# A series of minibinder variants against a DUF4298 protein

The target was a DUF4298 domain-containing protein from Alcaligenaceae.

Target sequence: MSESKEKSLEQLRKIFSEMDARTVQAEQDVKEMQAFIERFAAIEENRKQLEAYYFGDWMKDVAAYEALGLEESFYSICEDPIWNATGCLQSERIRLLKLLADSL

Starting binder sequence: GPLTREERLRVRKRALQGMQKVEREVAEEAEEEGLSLMEIAGLFGKKLRALLKEFLALSPEEKKAIADYIKHTKELIAIYEAKYEELKARQ

Computed backbone of the complex, before any changes:
């Protein structure tokens, strides 16, 4: 009974070799998580600034630029790119909340 | 008829404000009432459904202006209702 519950040396070596690798990965994952937390704050700041601009001066600035008659175009002159990007970020932020809640 | 650029942005702004209100109300009620995760998931689903009802009552042209937002709202409803049912099953 006790012998059938004991792990062999080979089993223990495999277990601890795997656990060592997973521990090292977890230490690296901490650094990646910290970097993501900082990046998330930057993403949210950018989203808020884009929303403020889009619903602030954007329409007036687009009209002024169009009036100049220049051929140069910008992605942000189009009506949808800022709206779509900020909307997706808001949706992903709310989905992230569920993911974090699931981990508790 | 077709909406002007100003009218489309006005509808988009109202949609954003509606979602921000849902987020704020859920956060405030959860804190004030000490809601469980199940209660939070149910509350989010309820408020998102109310918001979706408002969006779907808009004219076809207005709905087109916020079509991606309507899609996102439906997806979030599905996510939070599934979470509610998962937590309810654990009881």
């Amino acid at each position: 009974m006790s012998e059938s519950k004991e792990k062999s040396l080979e089993q223990l070596r495999k277990i601890f070799s795997e656990m060592d690798a997973r521990t090292v990965q977890a230490e690296q994952d901490v650094k990646e998580m910290q970097a993501f937390i900082e990046r998330f704050a930057a993403i949210e700041e950018n989203r808020k600034q884009l929303e403020a601009y889009y619903f602030g001066d954007w329409m007036k600035d687009v009209a002024a630029y169009e009036a100049l008659g220049l051929e140069e175009s910008f992605y942000s002159i189009c009506e949808d790119p800022i709206w779509n990007a900020t909307g997706c970020l808001q949706s992903e932020r709310i989905r992230l909340l569920k993911l974090l809640a699931d981990s508790l | 008829g077709p909406l002007t650029r100003e009218e489309r942005l006005r509808v988009r702004k109202r949609a954003l404000q509606g979602m921000q209100k849902v987020e704020r109300e859920v956060a405030e009620e959860a804190e004030e009432e000490g809601l469980s995760l199940m209660e939070i998931a149910g509350l989010f689903g309820k408020k998102l459904r109310a918001l979706l009802k408002e969006f779907l009552a808009l004219s076809p042209e207005e709905k087109k202006a916020i079509a991606d937002y309507i899609k996102h709202t439906k997806e979030l409803i599905a996510i939070y209702e599934a979470k509610y049912e998962e937590l309810k099953a654990r009881q």

All structures and binding effects described here were computed, and none was measured.

1. The paired replacements E6→H and I79→A were predicted to be tolerated, and the starting design remained the running best. In binder helix 1, histidine lay against target M59 just as the glutamate had. In helix 3, I79 had rested on target R95 and K98, whereas the shorter alanine reached only K98. Binder E23 also lost its hydrogen bond to target Q90, apparently at little cost.

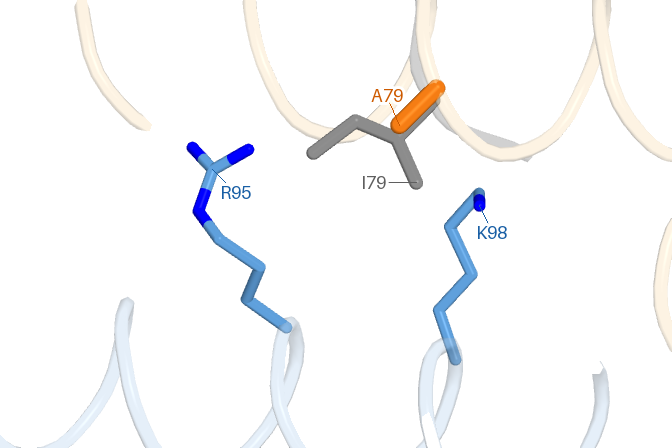
I79→A beside target R95 and K98, with the old side chain in gray, the new one in orange and target residues in blue. The close-ups each come from a single predicted structure, whose polar contacts are dashed; the description keeps to bonds found in a majority of the models.

2. H72→S, in helix 3, left the modelled interface about as good as before and was not kept. The histidine had sat against target S91, which the small serine hardly reached. Binder Y80 also stopped leaning on target I94, and binder E23 lost its bond to target Q90. Little seemed to depend on the histidine ring in this pose.

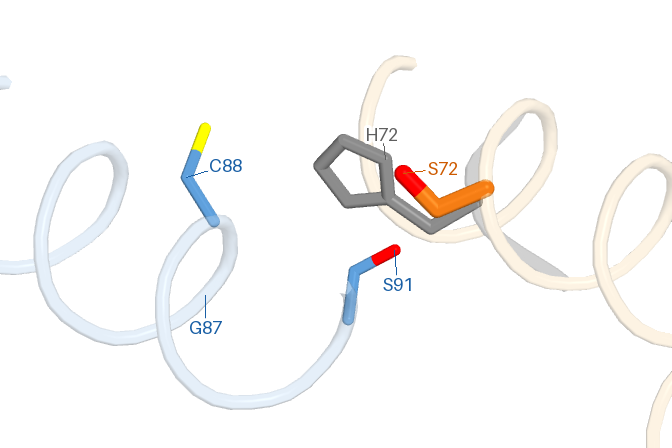
H72→S shown with target G87, C88 and S91.

3. With L9→K in helix 1, the modelled interface neither improved nor deteriorated, so leucine stayed. It had nestled among target Y54, W58, M59 and E79, while lysine lay against F55 and M59 in a shifted pose. Binder H72 gained target G87 and Q90 as binder M19 left Q90 and I94. Lysine's long hydrocarbon stem may have partly stood in for leucine on this largely nonpolar patch.

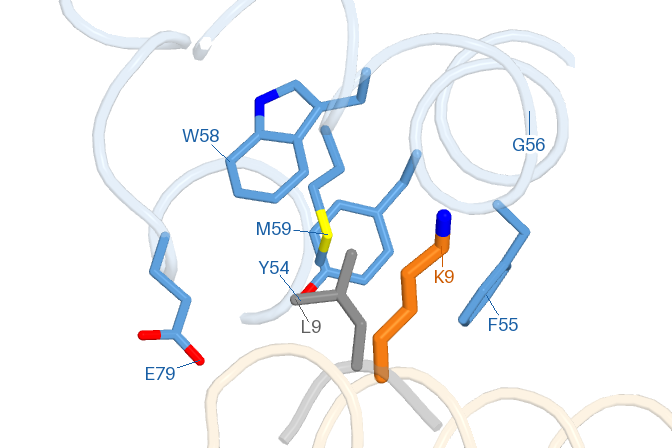
L9→K among target Y54, F55, W58, M59 and E79.

4. E86→K was predicted to be highly advantageous, and this variant became the running best. The glutamate, late in helix 3, had held a negative charge close to another on target D102. Lysine formed no persistent contact of its own, so the likeliest explanation was relief of repulsion, perhaps with some longer-range attraction. Elsewhere, binder A41 and L76 came against target K98 and R95, respectively, while binder E23 lost its hydrogen bond to target Q90.

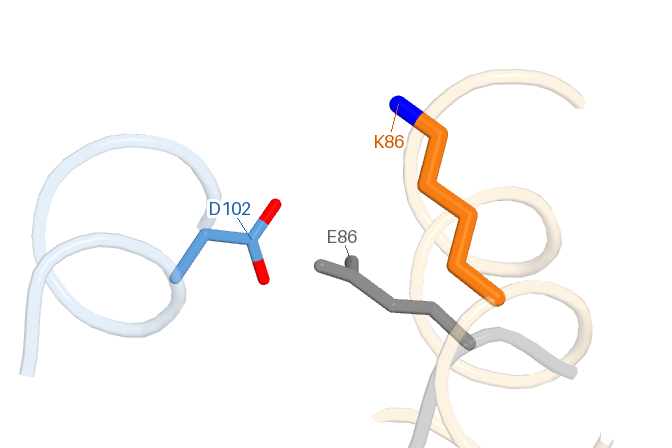
E86→K next to target D102.

5. Together, L16→F and L48→F made no appreciable difference to the modelled interface, and the variant was set aside. In helix 1, F16 covered the same target residues as the leucine, E51 and F55. Position 48, in helix 2, had no lasting contact with either side chain. The binder shifted, its K13 gaining a hydrogen bond to the backbone of target F55 and its R12 losing one to the backbone of target E79.

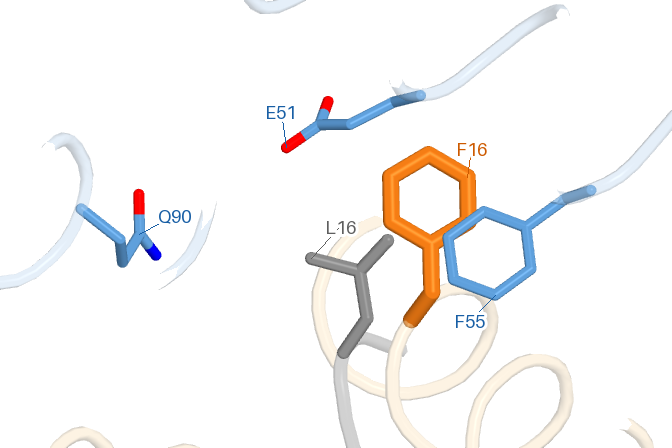
L16→F with target E51, F55 and Q90.

6. R12→V was predicted to be severely damaging and was dropped. From helix 1, the arginine had formed salt bridges with target E79 and D80, hydrogen-bonded to Y54 and the E79 backbone, and lain against F55 and W83. A short, nonpolar valine could supply neither the charge nor the side-chain hydrogen bonds. The variant could not be placed reliably on the target, which suggested that R12 anchored the complex.

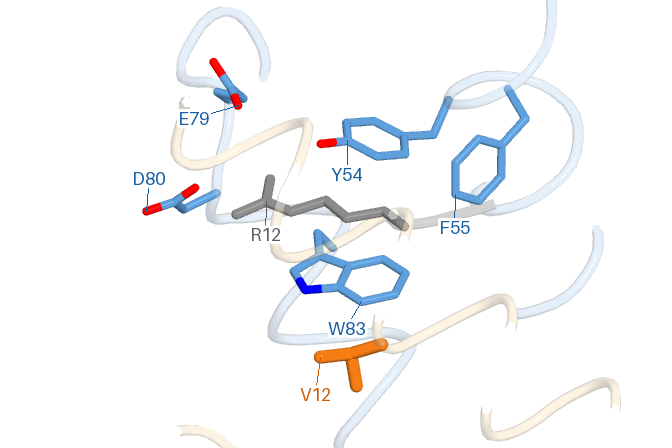
R12→V superimposed on the earlier design's pose, with target Y54, F55, E79, D80 and W83.

7. With R12→S, the modelled interface deteriorated sharply, and arginine was retained. Again no trustworthy binding pose emerged. Serine can form hydrogen bonds, but it is uncharged and presumably fell well short of target Y54, E79 and D80. Polarity alone appeared to be no substitute for arginine's reach and charge.

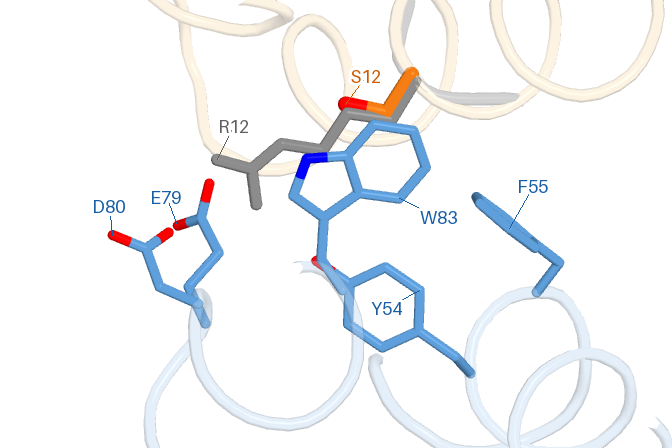
R12→S overlaid on the earlier design's pose, beside target Y54, F55, E79, D80 and W83.

8. A65→T, in helix 3, was predicted to be damaging and was not carried forward. Alanine and threonine both merely grazed target W83. The pose moved, drawing binder R5 off target M59 and binder M19 off Q90 and I94, while binder H72 gained G87, Q90 and I94. A β-branched threonine suits a helix less well than alanine, but the local contacts did not explain the result.

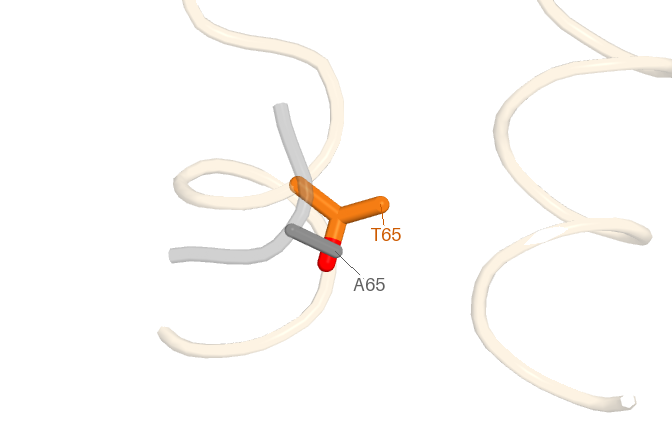
A65→T on the binder, with no target residue near enough to be drawn.

9. R12→A made the modelled interface deteriorate greatly, leaving the running best as it was. Alanine still touched target F55 and W83 in a shifted pose, but the polar links to Y54, E79 and D80 were gone. Binder R5 also lost target W58 and its salt bridge to E66. Contact with the aromatic residues was apparently insufficient without arginine's polar network.

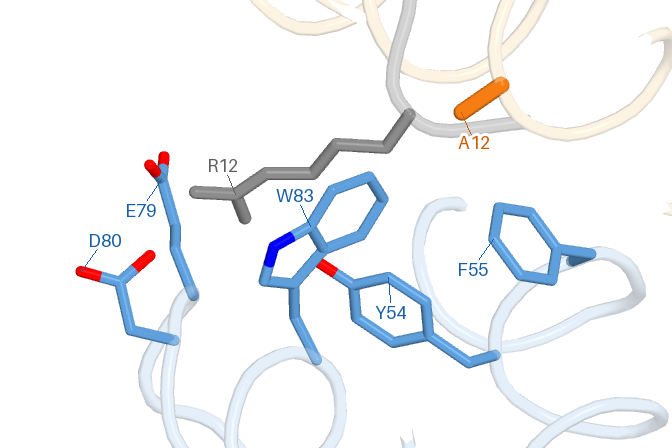
R12→A with target Y54, F55, E79, D80 and W83.

10. The combination of L9→W and Y80→L was predicted to be damaging and was not adopted. Tryptophan spread over target Y54, F55, W58 and M59 and hydrogen-bonded to the Y54 backbone. In helix 3, Y80 had rested on target I94 and K98 and bonded to the I94 backbone, whereas leucine found no regular partner. The pose also shifted, breaking the salt bridge from binder E23 to target R93. This variant alone could not apportion the blame.

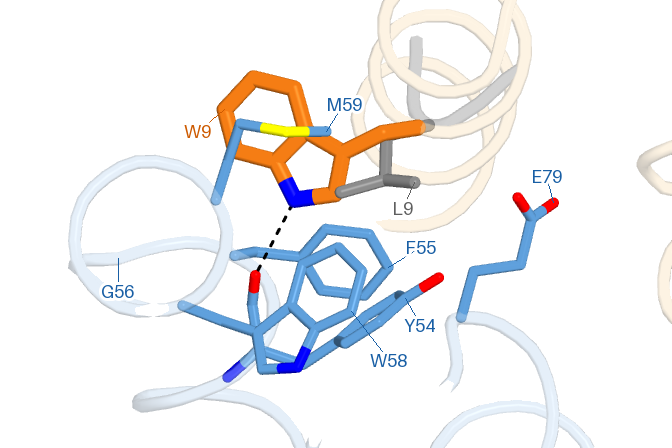
L9→W among target Y54, F55, W58, M59 and E79.

11. When L16→F was paired with D68→I, the modelled interface improved, and both entered the running best. F16 kept the leucine's contacts with target E51 and F55. In helix 3, D68 had only brushed target N84, but isoleucine settled against W83 and G87 in a shifted pose. An aromatic ring and the open surface beside a glycine are natural partners for a nonpolar side chain. Since variant 5 had carried F16 without benefit, I68 seemed the likelier contributor, although it was never tested alone.

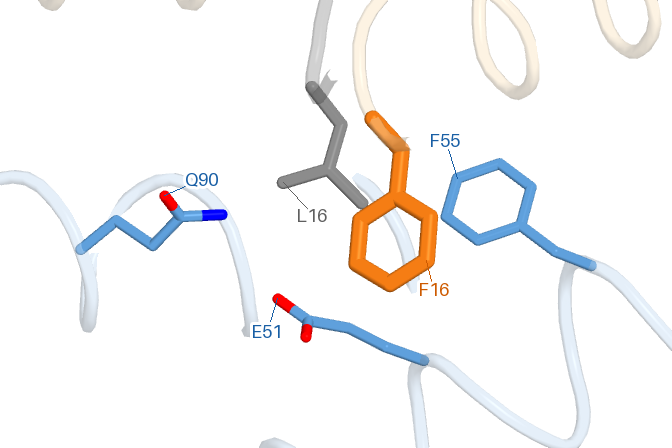
L16→F beside target E51, F55 and Q90.

12. On its own, L9→W was predicted to be advantageous, and it joined the running best. Tryptophan kept the leucine's contacts with target Y54, W58 and M59, exchanged E79 for F55, and added a hydrogen bond to the Y54 backbone. A broad ring with an NH donor plausibly suited this aromatic patch. Binder R12 also regained the bond to the target E79 backbone that it had lost in variant 11. The result cast suspicion on Y80→L in variant 10, though the surrounding design had since changed.

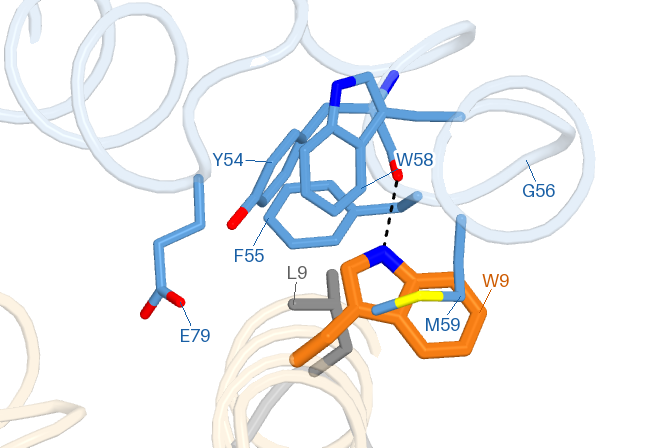
L9→W shown with target Y54, F55, W58, M59 and E79.

13. R8→Y together with R12→A was predicted to be very damaging, and neither was kept. In helix 1, R8 had formed a salt bridge with target E79, which tyrosine scarcely reached. A12 touched target F55 and W83 but offered nothing to Y54, E79 or D80, so the acidic patch lost both arginine partners. Given variant 9, R12→A could have accounted for the decline, leaving the cost of R8→Y unknown.

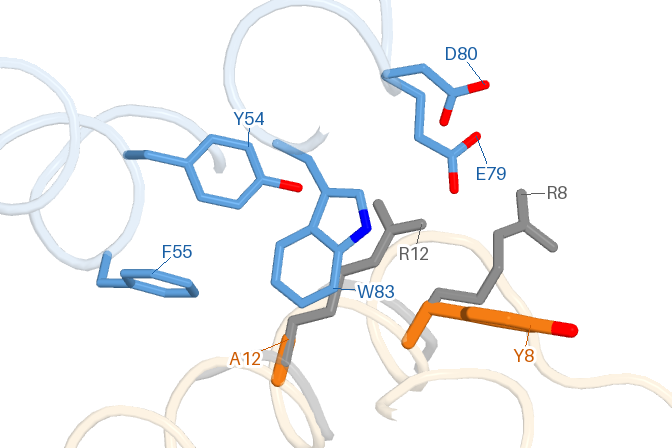
R8→Y and R12→A with target Y54, F55, E79, D80 and W83.

14. After I68→F and E75→D in helix 3, the modelled interface held roughly level, and the running best stood. Phenylalanine kept the isoleucine's contacts with target W83 and G87 and extended to N84 and C88. Either acid at binder position 75 only skimmed target I94. Binder R12 lost its bond to the target E79 backbone, which may have offset the wider coverage.

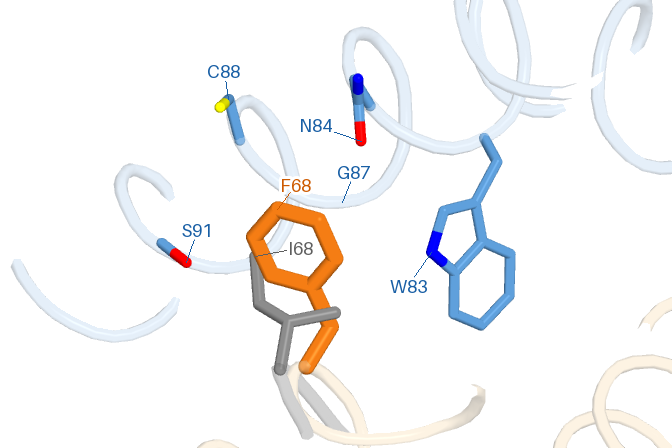
I68→F beside target W83, N84, G87, C88 and S91.

15. With A65→E and K83→L, both in helix 3, the modelled interface improved, and the pair was carried forward. The direct contacts gave no clear reason. E65 brought a negative charge near target E79, and L83 only grazed target A101 and L104, giving up the lysine's hydrogen bond to the L104 backbone. Elsewhere, binder Y80 met target L97 and binder K86 bonded to the target A101 backbone, while binder Y69 lost its bond to target Q90. The benefit may have been indirect, and neither replacement could be credited separately.

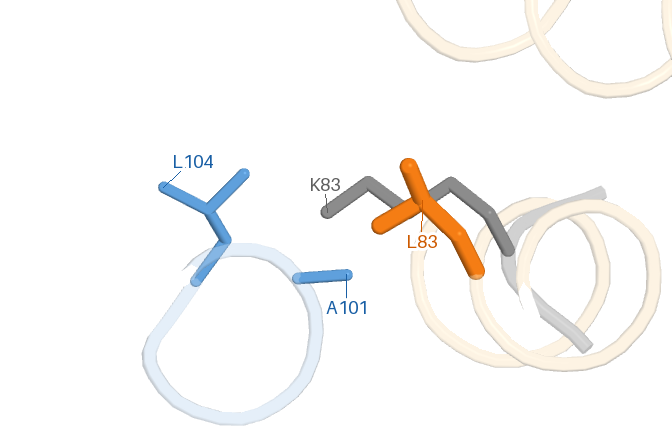
K83→L with target A101 and L104.

16. Y80→L alone was predicted to be tolerated, and the running best kept its tyrosine. By now Y80 rested only on target L97, and leucine made no sustained contact. Before variant 10, the tyrosine had instead engaged target I94 and K98, with a hydrogen bond to the I94 backbone. Its importance may therefore have depended on the pose and the neighbouring residues.

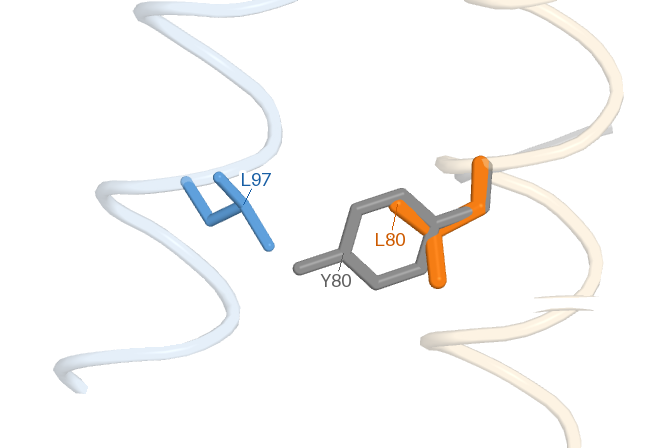
Y80→L next to target L97.

17. E23→L combined with H72→L caused the modelled interface to deteriorate, and the variant was discarded. In helix 1, the salt bridge from E23 to target R93 gave way to a glancing contact. L72 still lay against target Q90, S91 and I94, but lacked the histidine's contact with G87 and its hydrogen bond to S91. Each leucine removed a polar interaction, and either loss, or both, could have been responsible.

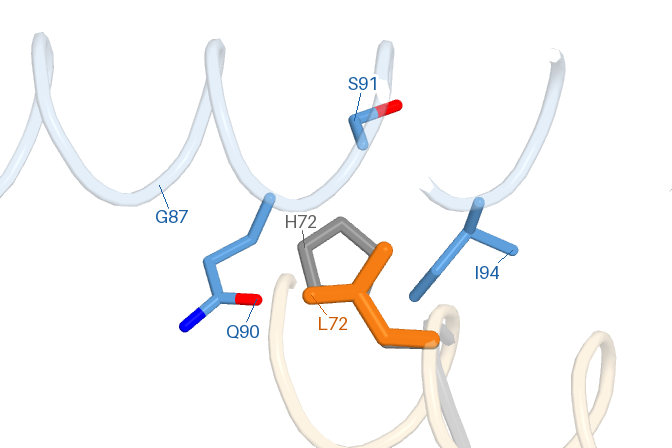
H72→L among target G87, Q90, S91 and I94.

The best design overall was variant 15, which carried L9→W, L16→F, A65→E, D68→I, K83→L and E86→K. Its interface was modelled with confidence and was greatly improved over that of the starting design.

Final binder sequence: GPLTREERWRVRKRAFQGMQKVEREVAEEAEEEGLSLMEIAGLFGKKLRALLKEFLALSPEEKKEIAIYIKHTKELIAIYEALYEKLKARQ

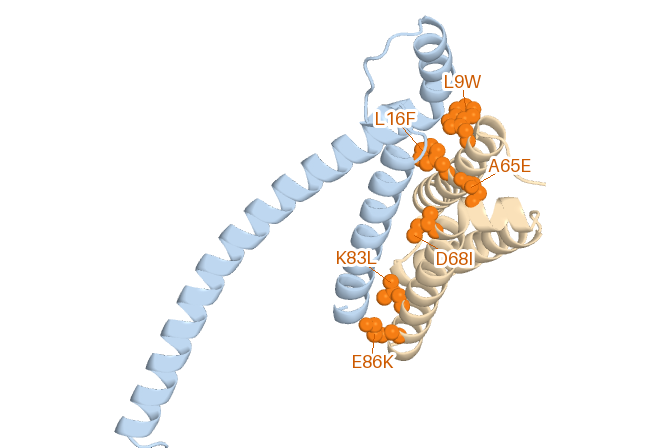
The whole final complex, with the target in pale blue, the binder in pale orange and the side chains that differ from the start as orange spheres.

Above all, the predictions favored arginine at binder position 12, where a long, positive side chain could reach target Y54, E79 and D80 while lying against W83. Along the same helix, they favored tryptophan at position 9, spread over target Y54, F55, W58 and M59. Either leucine or phenylalanine appeared to serve at position 16. Binder R5 and R8 added salt bridges to target E66 and E79, though their separate value was not tested.

On binder helix 3, the predictions strongly preferred lysine to glutamate at position 86, near target D102. Paired replacements gave less certain support to a sizeable nonpolar residue at position 68 against target W83, to binder E65 with L83, and to keeping binder E23 and H72 as polar partners for target R93 and S91. The choices to avoid were a small, uncharged residue at binder position 12, an acid at 86, threonine at 65, and leucines at both 23 and 72.